Client: The target is the molybdopterin synthase sulfur carrier subunit from Coprothermobacter: MLVNVLYFGHLREATSKEKETLEVSSEATLGTLIELLEQKYGPEYRRAMDAIRGLRILIDGRDSSILGGTDASLKEGCTVVFLPPIAGG

The starting nanobody, numbered sequentially along its chain, is: QVQLVESGGGLVQAGGSLRLSCAASGRTSSLFRMGWFRQAPGKEREFVAAIGLHAGVPYYADSVKGRFTISRDNAKNTVYLQMNSLKPEDTAVYYCAARSWPPGGGLTEEGFDYWGQGTQVTVSS

Predicted complex (target, then binder):
């Protein structure tokens, strides 16, 4: 299945992209996607993920933490957003 | 909490093989990555290998690449380290480690949340 990924902040630098479409297995979870991205982009991606304090990962606008976290299922054509916190103060 | 229990350590001659197992129990559904570290007497604990629990992506330290193979059995919440062509320099206490959600973290001690008590591997010349 195809999934869309949106990058913000340091992840744009780590991937050199604002967005991309990836093909993953029909049984892929959010954890699957993250592992494949770590493999694709290597240590720079992992460092960027570590630098984002309070990272939220949204699946079609919903917080992945309420969808099962790493076990959250992905759907054909869904959009996964790696959203760093917005400084509010 | 997550508990990690290692097994399979022992004494082996150089050139031999051992297979380590690490069984996870407790709240294992949040685990993202599992792996192995080792510590020889008088040395710092060092990364050996890790594997992702969702896609099975493996990582190896340069010193073990080509000789060690990490694998997983998600149904048993268990990871294995097949250690081939063992050398005296591989002698150490081997520790299982696990990283839970959220993702990220380096392949360093700080990147892992849970640790086993260790199993001794001794390679004689």
């Amino acid at each position: 299945m195809l999934v869309n990924v949106l990058y913000f902040g340091h992840l744009r630098e780590a991937t050199s992209k604002e967005k991309e479409t990836l093909e993953v297995s029909s049984e892929a979870t959010l954890g699957t996607l993250i592992e494949l991205l770590e493999q694709k982009y290597g240590p720079e991606y992992r460092r960027a993920m570590d630098a984002i304090r309070g990272l939220r990962i949204l699946i079609d606008g919903r917080d992945s933490s309420i969808l099962g976290g790493t076990d959250a299922s992905l759907k054909e054509g869904c959009t996964v957003v790696f959203l760093p916190p917005i400084a509010g103060g | 909490q997550v508990q990690l229990v290692e097994s399979g350590g022992g004494l082996v001659q150089a050139g031999g093989s051992l297979r380590l197992s690490c069984a996870a129990s407790g709240r294992t559904s949040s685990l993202f990555r599992m792996g192995w570290f080792r510590q020889a007497p008088g040395k710092e604990r060092e990364f050996v290998a890790a594997i992702g629990l969702h896609a099975g992506v493996p990582y190896y330290a340069d010193s073990v690449k080509g000789r060690f193979t990490i694998s997983r059995d998600n149904a048993k919440n268990t990871v294995y380290l097949q250690m081939n062509s063992l050398k005296p320099e591989d002698t150490a206490v081997y520790y299982c480690a696990a990283r839970s959600w959220p993702p990220g973290g380096g392949l360093t001690e700080e990147g892992f949340d849970y640790w086993g008590q260790g199993t001794q591997v001794t390679v004689s010349s």

Consultant: Every structure and binding outcome here is a computed prediction, and none is measured.

Client: Is G52L+Y59R+G106S predicted to weaken binding? In the binder's CDR2, G52 grazes target E35, and Y59 grazes E35, E38, Q39 and R46. In CDR3, G106 makes a backbone hydrogen bond to target D50.

Consultant: Yes, severely. The mutant has no reliable modelled placement on the target. Replacing glycines may crowd or stiffen the loops, but the three changes cannot be separated.

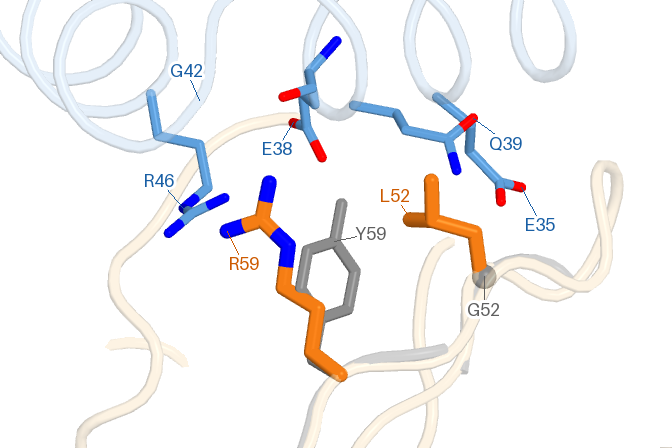
Y59R and G52L are overlaid on the earlier pose, with old side chains gray, new ones orange, and target E35, E38, Q39, G42 and R46 blue. Throughout, dashed lines are the polar contacts of just the one model drawn; the text follows the consensus of the predictions, so the two can differ.

Client: Good or bad for binding: F32K+R33Y? In CDR1, F32 rests against target I34, E35 and E38, and R33 forms a salt bridge with E38.

Consultant: Very bad, by prediction, with no convincing complex. Losing both the ring's packing and the existing charge pair probably costs more than a lysine can recover.

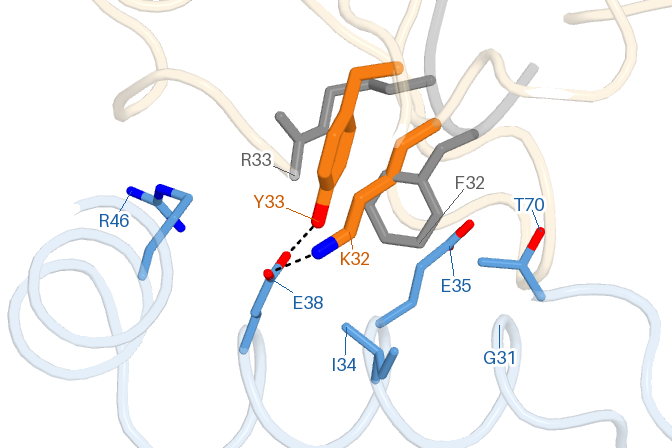
F32K and R33Y appear with target residues including I34, E35 and E38.

Client: How would binding shift with just F32Y, which adds a hydroxyl to that ring beside target I34, E35 and E38?

Consultant: It is predicted to stay about the same, so the template is unchanged. Y32 keeps those contacts, reaches target G31, and hydrogen bonds to E38 and the E35 backbone. The new bonds may only repay the cost of taking the hydroxyl out of water.

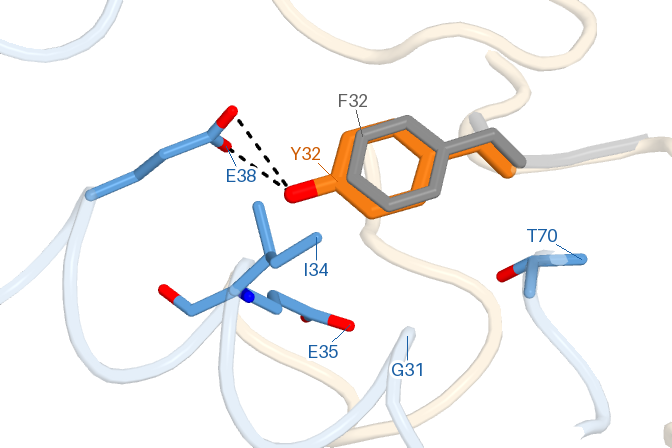
F32Y is shown with target G31, I34, E35, E38 and T70.

Client: What happens to binding in the G52L+G104A mutant? Binder G52 brushes target E35, while G104 brushes E38, M49 and D50.

Consultant: Predicted binding goes far down, and no dependable pose emerges. Either glycine could matter for its small size or its backbone freedom, even with so little contact.

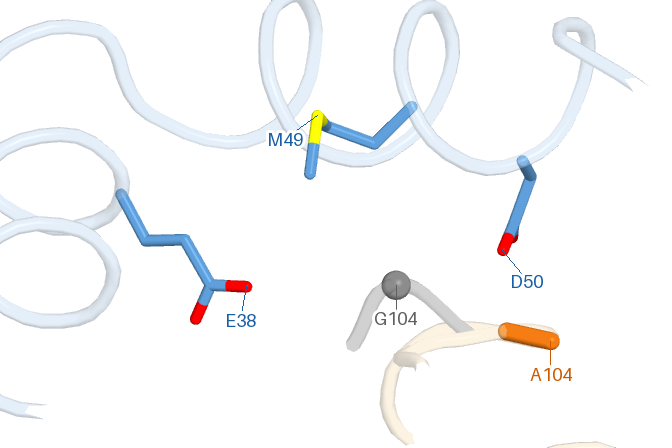
G104A is overlaid on the earlier pose beside target E38, M49 and D50.

Client: Does G52E+Y59R weaken binding? Both binder residues lightly touch target E35, and Y59 also skims E38, Q39 and R46.

Consultant: Yes, greatly, in the prediction, leaving no trustworthy pose. E52 might repel target E35, and R59 might repel R46, though neither explanation is isolated.

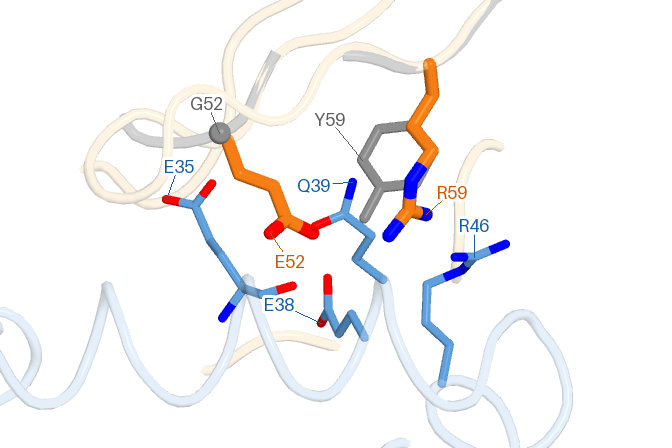
Y59R and G52E are overlaid on the earlier pose near target E35, E38, Q39 and R46.

Client: Is A55K+G104I good or bad? Binder A55 sits against target T32 and E35, with a backbone hydrogen bond to E35. G104 just reaches E38, M49 and D50.

Consultant: Bad, by a wide predicted margin. The binder finds no clear placement. Both changes put bulk where there is little, so crowding is plausible in either loop.

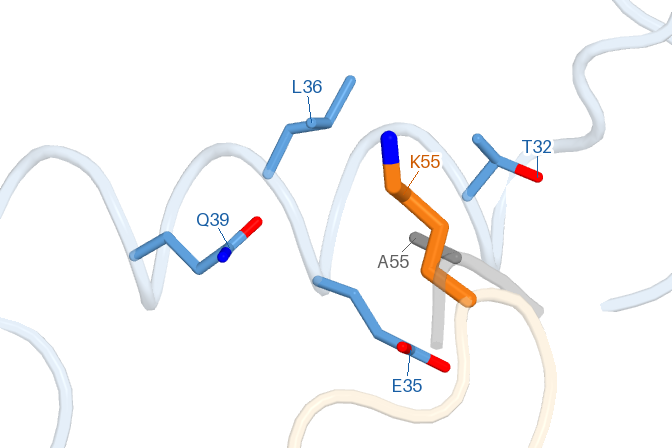
A55K appears beside target T32, E35, L36 and Q39.

Client: How would binding shift with A55G, removing the methyl group beside target T32 and E35?

Consultant: It is expected to weaken sharply, with no reliable pose. Glycine gives up packing and adds flexibility, which may loosen the backbone's hold on E35. Smaller is not automatically safer.

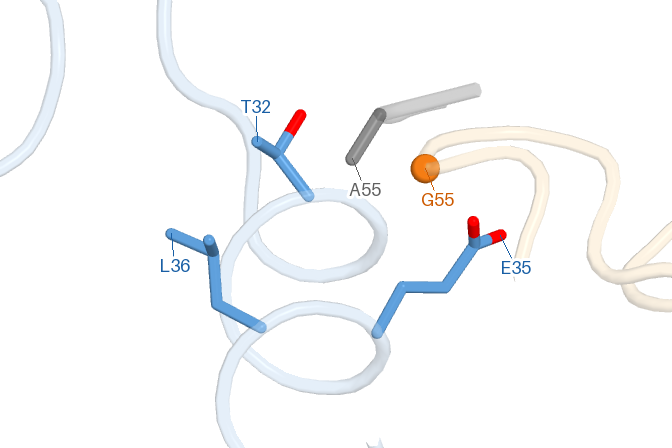
A55G is shown with target T32, E35 and L36.

Client: What happens with G52S+Y59F? Again, binder G52 skims target E35, and Y59 skims E35, E38, Q39 and R46.

Consultant: Computed binding falls steeply, and the placement is uncertain. Every mutant replacing G52 fares badly, suggesting a need for glycine, but each carries another change too.

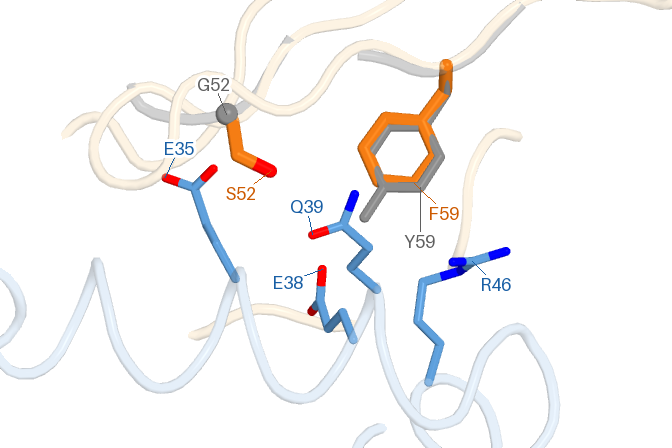
Y59F and G52S are overlaid on the earlier pose near target E35, E38, Q39 and R46.

Client: Does L107F weaken binding? This CDR3 leucine makes only glancing contact with target R46.

Consultant: No, it strengthens predicted binding, and this mutant becomes the template. F107 lies against R46, although binder P103 loses contact with target I34. A flat aromatic ring probably suits arginine better, through stacking or attraction to its positive charge.

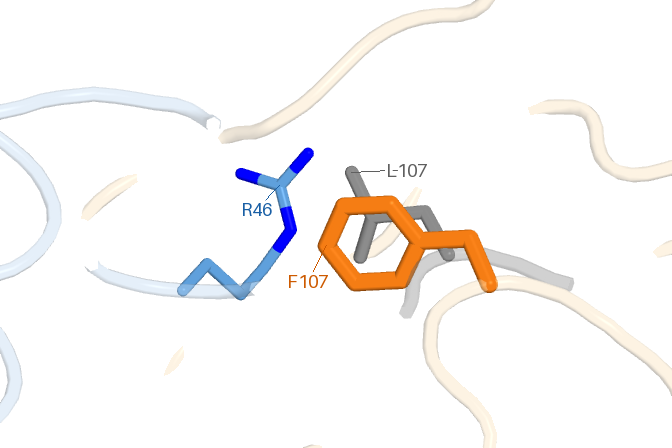
L107F appears beside target R46.

Client: Good or bad: L53A+F107Y? Binder L53 makes a backbone hydrogen bond to target E35, and F107 leans on R46.

Consultant: Very bad, as modelled, with no credible pose. Alanine could make the same backbone bond, so the contacts offer no simple explanation. Leucine may support CDR2, or the added hydroxyl may fit poorly.

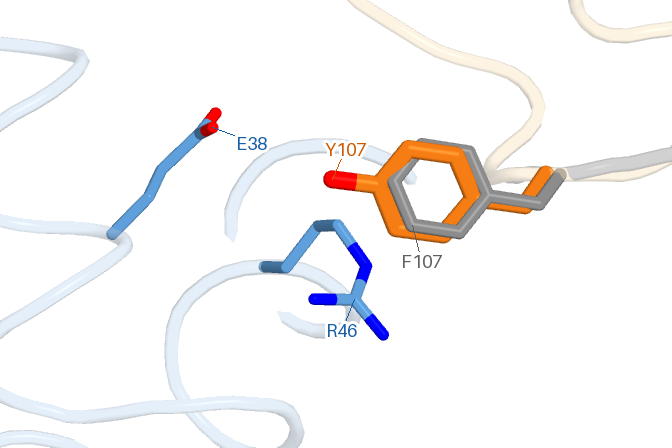
F107Y is overlaid on the earlier pose near target E38 and R46.

Client: How would binding shift with F32H+F107Y? In this template, F32 contacts target I34 and E35, and F107 contacts R46.

Consultant: It is predicted to weaken greatly, again without a settled pose. Both rings become more polar, which may disturb packing. F107Y is suspect because it recurs here, but it never appears alone.

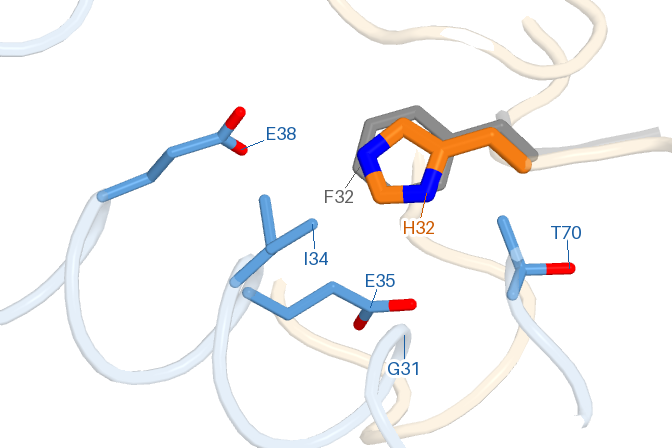
F32H is shown with target G31, I34, E35, E38 and T70.

Client: What happens with F32Y alone on this template, where the old ring touches target I34 and E35?

Consultant: Predicted binding goes down. Y32 keeps both contacts, adds target E38 and T70, and hydrogen bonds to E38. Binder A55, W101 and P103 gain contact with target L36, L30 and I34, respectively. These gains do not explain the decline, and a change that is neutral on one template can evidently be costly on another.

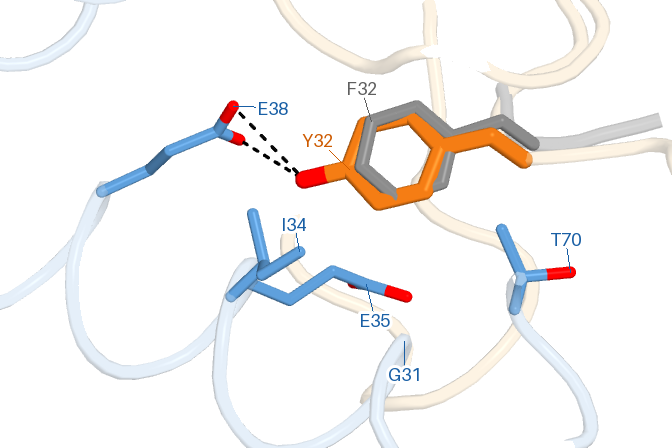
F32Y appears among target G31, I34, E35, E38 and T70.

Client: Does F32Y+W101F weaken binding? Binder F32 touches target I34 and E35, while W101 in CDR3 rests on I34, I57 and T70.

Consultant: No, modelled binding strengthens, and both changes join the template. Y32 keeps its packing and hydrogen bonds to target E38. F101 keeps the tryptophan's partners and adds M49. Binder R99 gains a salt bridge to target D50, though H54 and Y59 lose hydrogen bonds to T29 and E38. Since F32Y alone does worse, W101F makes the difference, at least alongside Y32. Its smaller ring may let CDR3 settle differently.

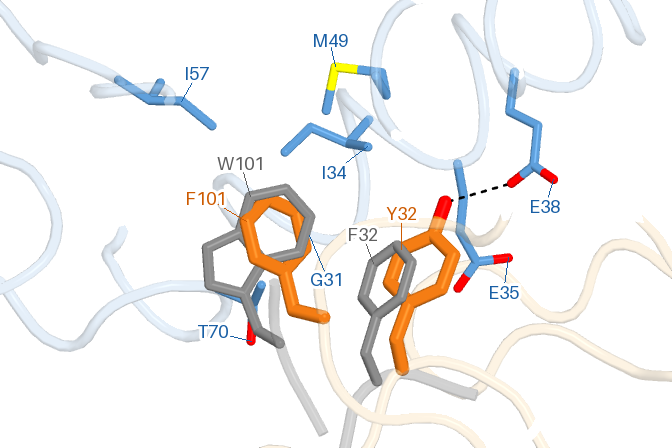
F32Y and W101F are shown with target residues including I34, E38, M49 and I57.

Client: Good or bad for binding: Y59N+G104N? Binder Y59 now grazes target E38, Q39 and R46, and G104 grazes R46 and D50.

Consultant: Bad, according to the prediction. N59 has no lasting target contact, while N104 presses against D50. Losing the ring or the glycine's flexibility may outweigh that added contact.

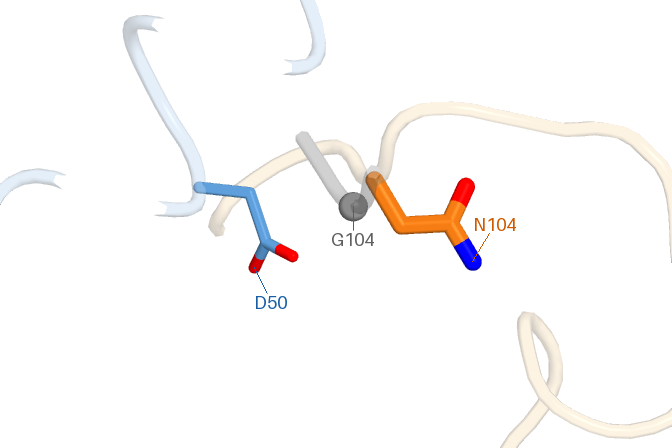
G104N appears beside target D50.

Client: How would binding shift with A55R+V57N? Binder A55 contacts target T32, E35 and L36, V57 contacts E35 and Q39, and both backbones hydrogen bond to E35.

Consultant: It is expected to weaken a great deal. Both backbone bonds survive, and R55 adds a hydrogen bond to target Q39. N57 bonds to the E35 backbone but loses valine's packing. Farther away, CDR3 loses its D50 salt bridge and its M49 contacts. The new polar bonds apparently cannot make up for those losses.

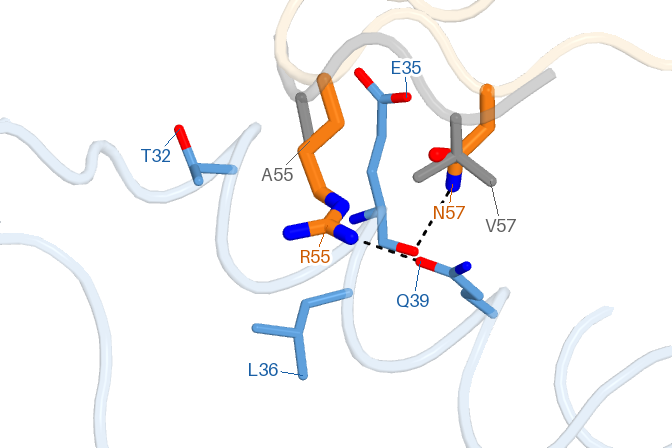
A55R and V57N are shown with target T32, E35, L36 and Q39.

Client: What happens with F107L, which returns the ring lying against target R46 to leucine?

Consultant: Predicted binding drops a long way. L107 hardly reaches R46, binder R99 loses its bridge to target D50, and F101 leaves I34. This single reversal supports the idea that the ring helps position CDR3.

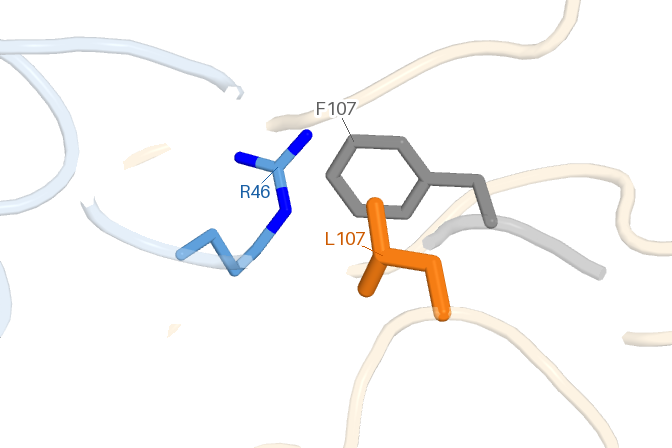
F107L appears beside target R46.

Client: Does P103G+G105D weaken binding? In CDR3, P103 rests on target I34 and M49, while G105 only brushes R46 and D50.

Consultant: No, it is predicted to strengthen it, and both changes enter the template. G103 makes a backbone hydrogen bond to target E38. D105 lies against R47, forms a salt bridge with it, and bonds through its backbone to D50. Binder F101 loses I34, M49 and T70, while P102 picks up I34. The loop seems to trade nonpolar packing for polar bonds, though neither change can take sole credit.

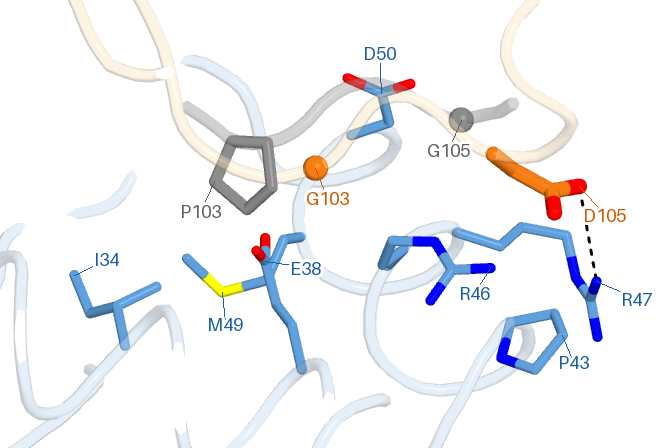
P103G and G105D are shown with target residues including I34, E38, R47 and D50.

Client: Good or bad: R99P+D105G? Binder R99 pairs with target D50 but sits near the like charge of target R53. D105 pairs with R47 and has that backbone bond to D50.

Consultant: Very bad for predicted binding. P99 makes no sustained target contact, and G105 offers a backbone hydrogen bond to R46. Both salt bridges disappear, along with binder G103's bond to E38. Those losses probably outweigh any relief of repulsion, and proline may also distort the loop.

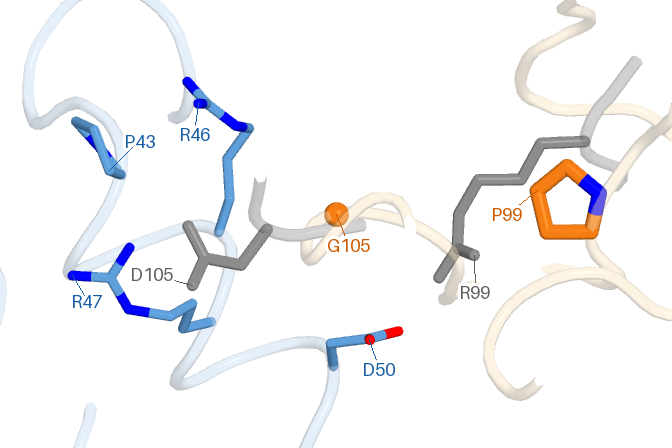
D105G and R99P appear with target P43, R46, R47 and D50.

Client: How would binding shift with P58A+D105G+G106D? Binder P58 and G106 have no persistent target contact in this template, while D105 engages target R47 and D50.

Consultant: It is expected to strengthen, and all three changes are kept. D106 takes over the packing and salt bridge with R47, while the G105 backbone hydrogen bonds to R46 and D50. A58 still has no regular partner. Moving the acid along plausibly preserves the charge pair while improving the backbone's fit, although an indirect contribution from P58A remains possible.

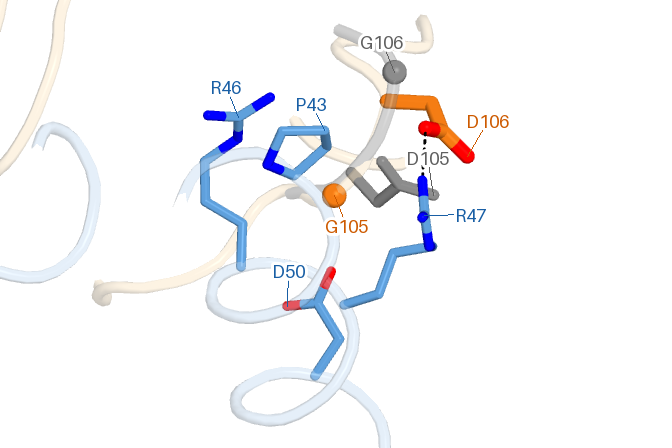
D105G and G106D are shown with target P43, R46, R47 and D50.

Client: Which design comes out best overall?

Consultant: The one carrying F32Y+P58A+W101F+P103G+G106D+L107F. It has a confidently modelled interface and is predicted to bind far better than the starting nanobody. Its sequence is: QVQLVESGGGLVQAGGSLRLSCAASGRTSSLYRMGWFRQAPGKEREFVAAIGLHAGVAYYADSVKGRFTISRDNAKNTVYLQMNSLKPEDTAVYYCAARSFPGGGDFTEEGFDYWGQGTQVTVSS

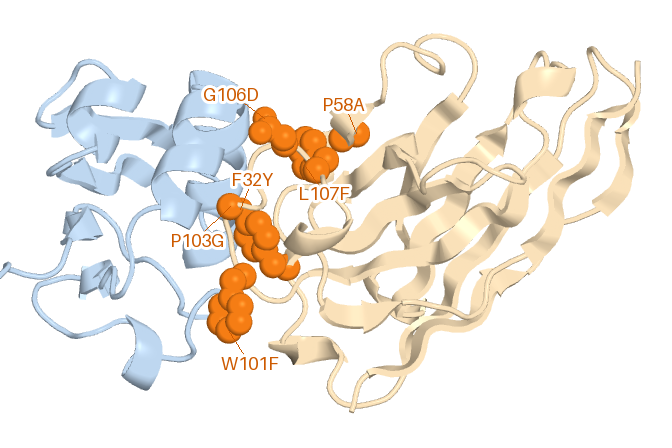
The whole final complex shows the target in pale blue, the binder in pale orange, and side chains that differ from the start as orange spheres.

Client: What does this target want from a binder?

Consultant: The predictions favor a binder that meets the charged side chains on the target's helices with both backbone bonds and opposite charges. Target E35 takes hydrogen bonds from the backbone of binder residues 53 to 57. Within that stretch, H54 bonds to target T29 and T70, while small, nonpolar A55 and V57 supply packing. Target E38 pairs with binder R33 and bonds to Y32 and the G103 backbone. Position 32 suits phenylalanine or tyrosine, depending on the rest of the design.

In CDR3, they favor arginine at 99 for target D50, an aspartate for R47, placed at 106 in the best design, and phenylalanine at 107 against R46. That last preference has the clearest support, from single changes in both directions. Phenylalanine is preferred to tryptophan at 101 alongside Y32, P102 covers target I34 and T70, and glycines at 103 to 105 bring the backbone to E38, R46 and D50.

They argue against replacing A55 or F107 and, less directly because the changes come in groups, against replacing G52, enlarging G104 or giving up the salt bridges. Extra hydrogen bonds alone are a poor guide, especially when they come at the expense of packing or charge pairs elsewhere.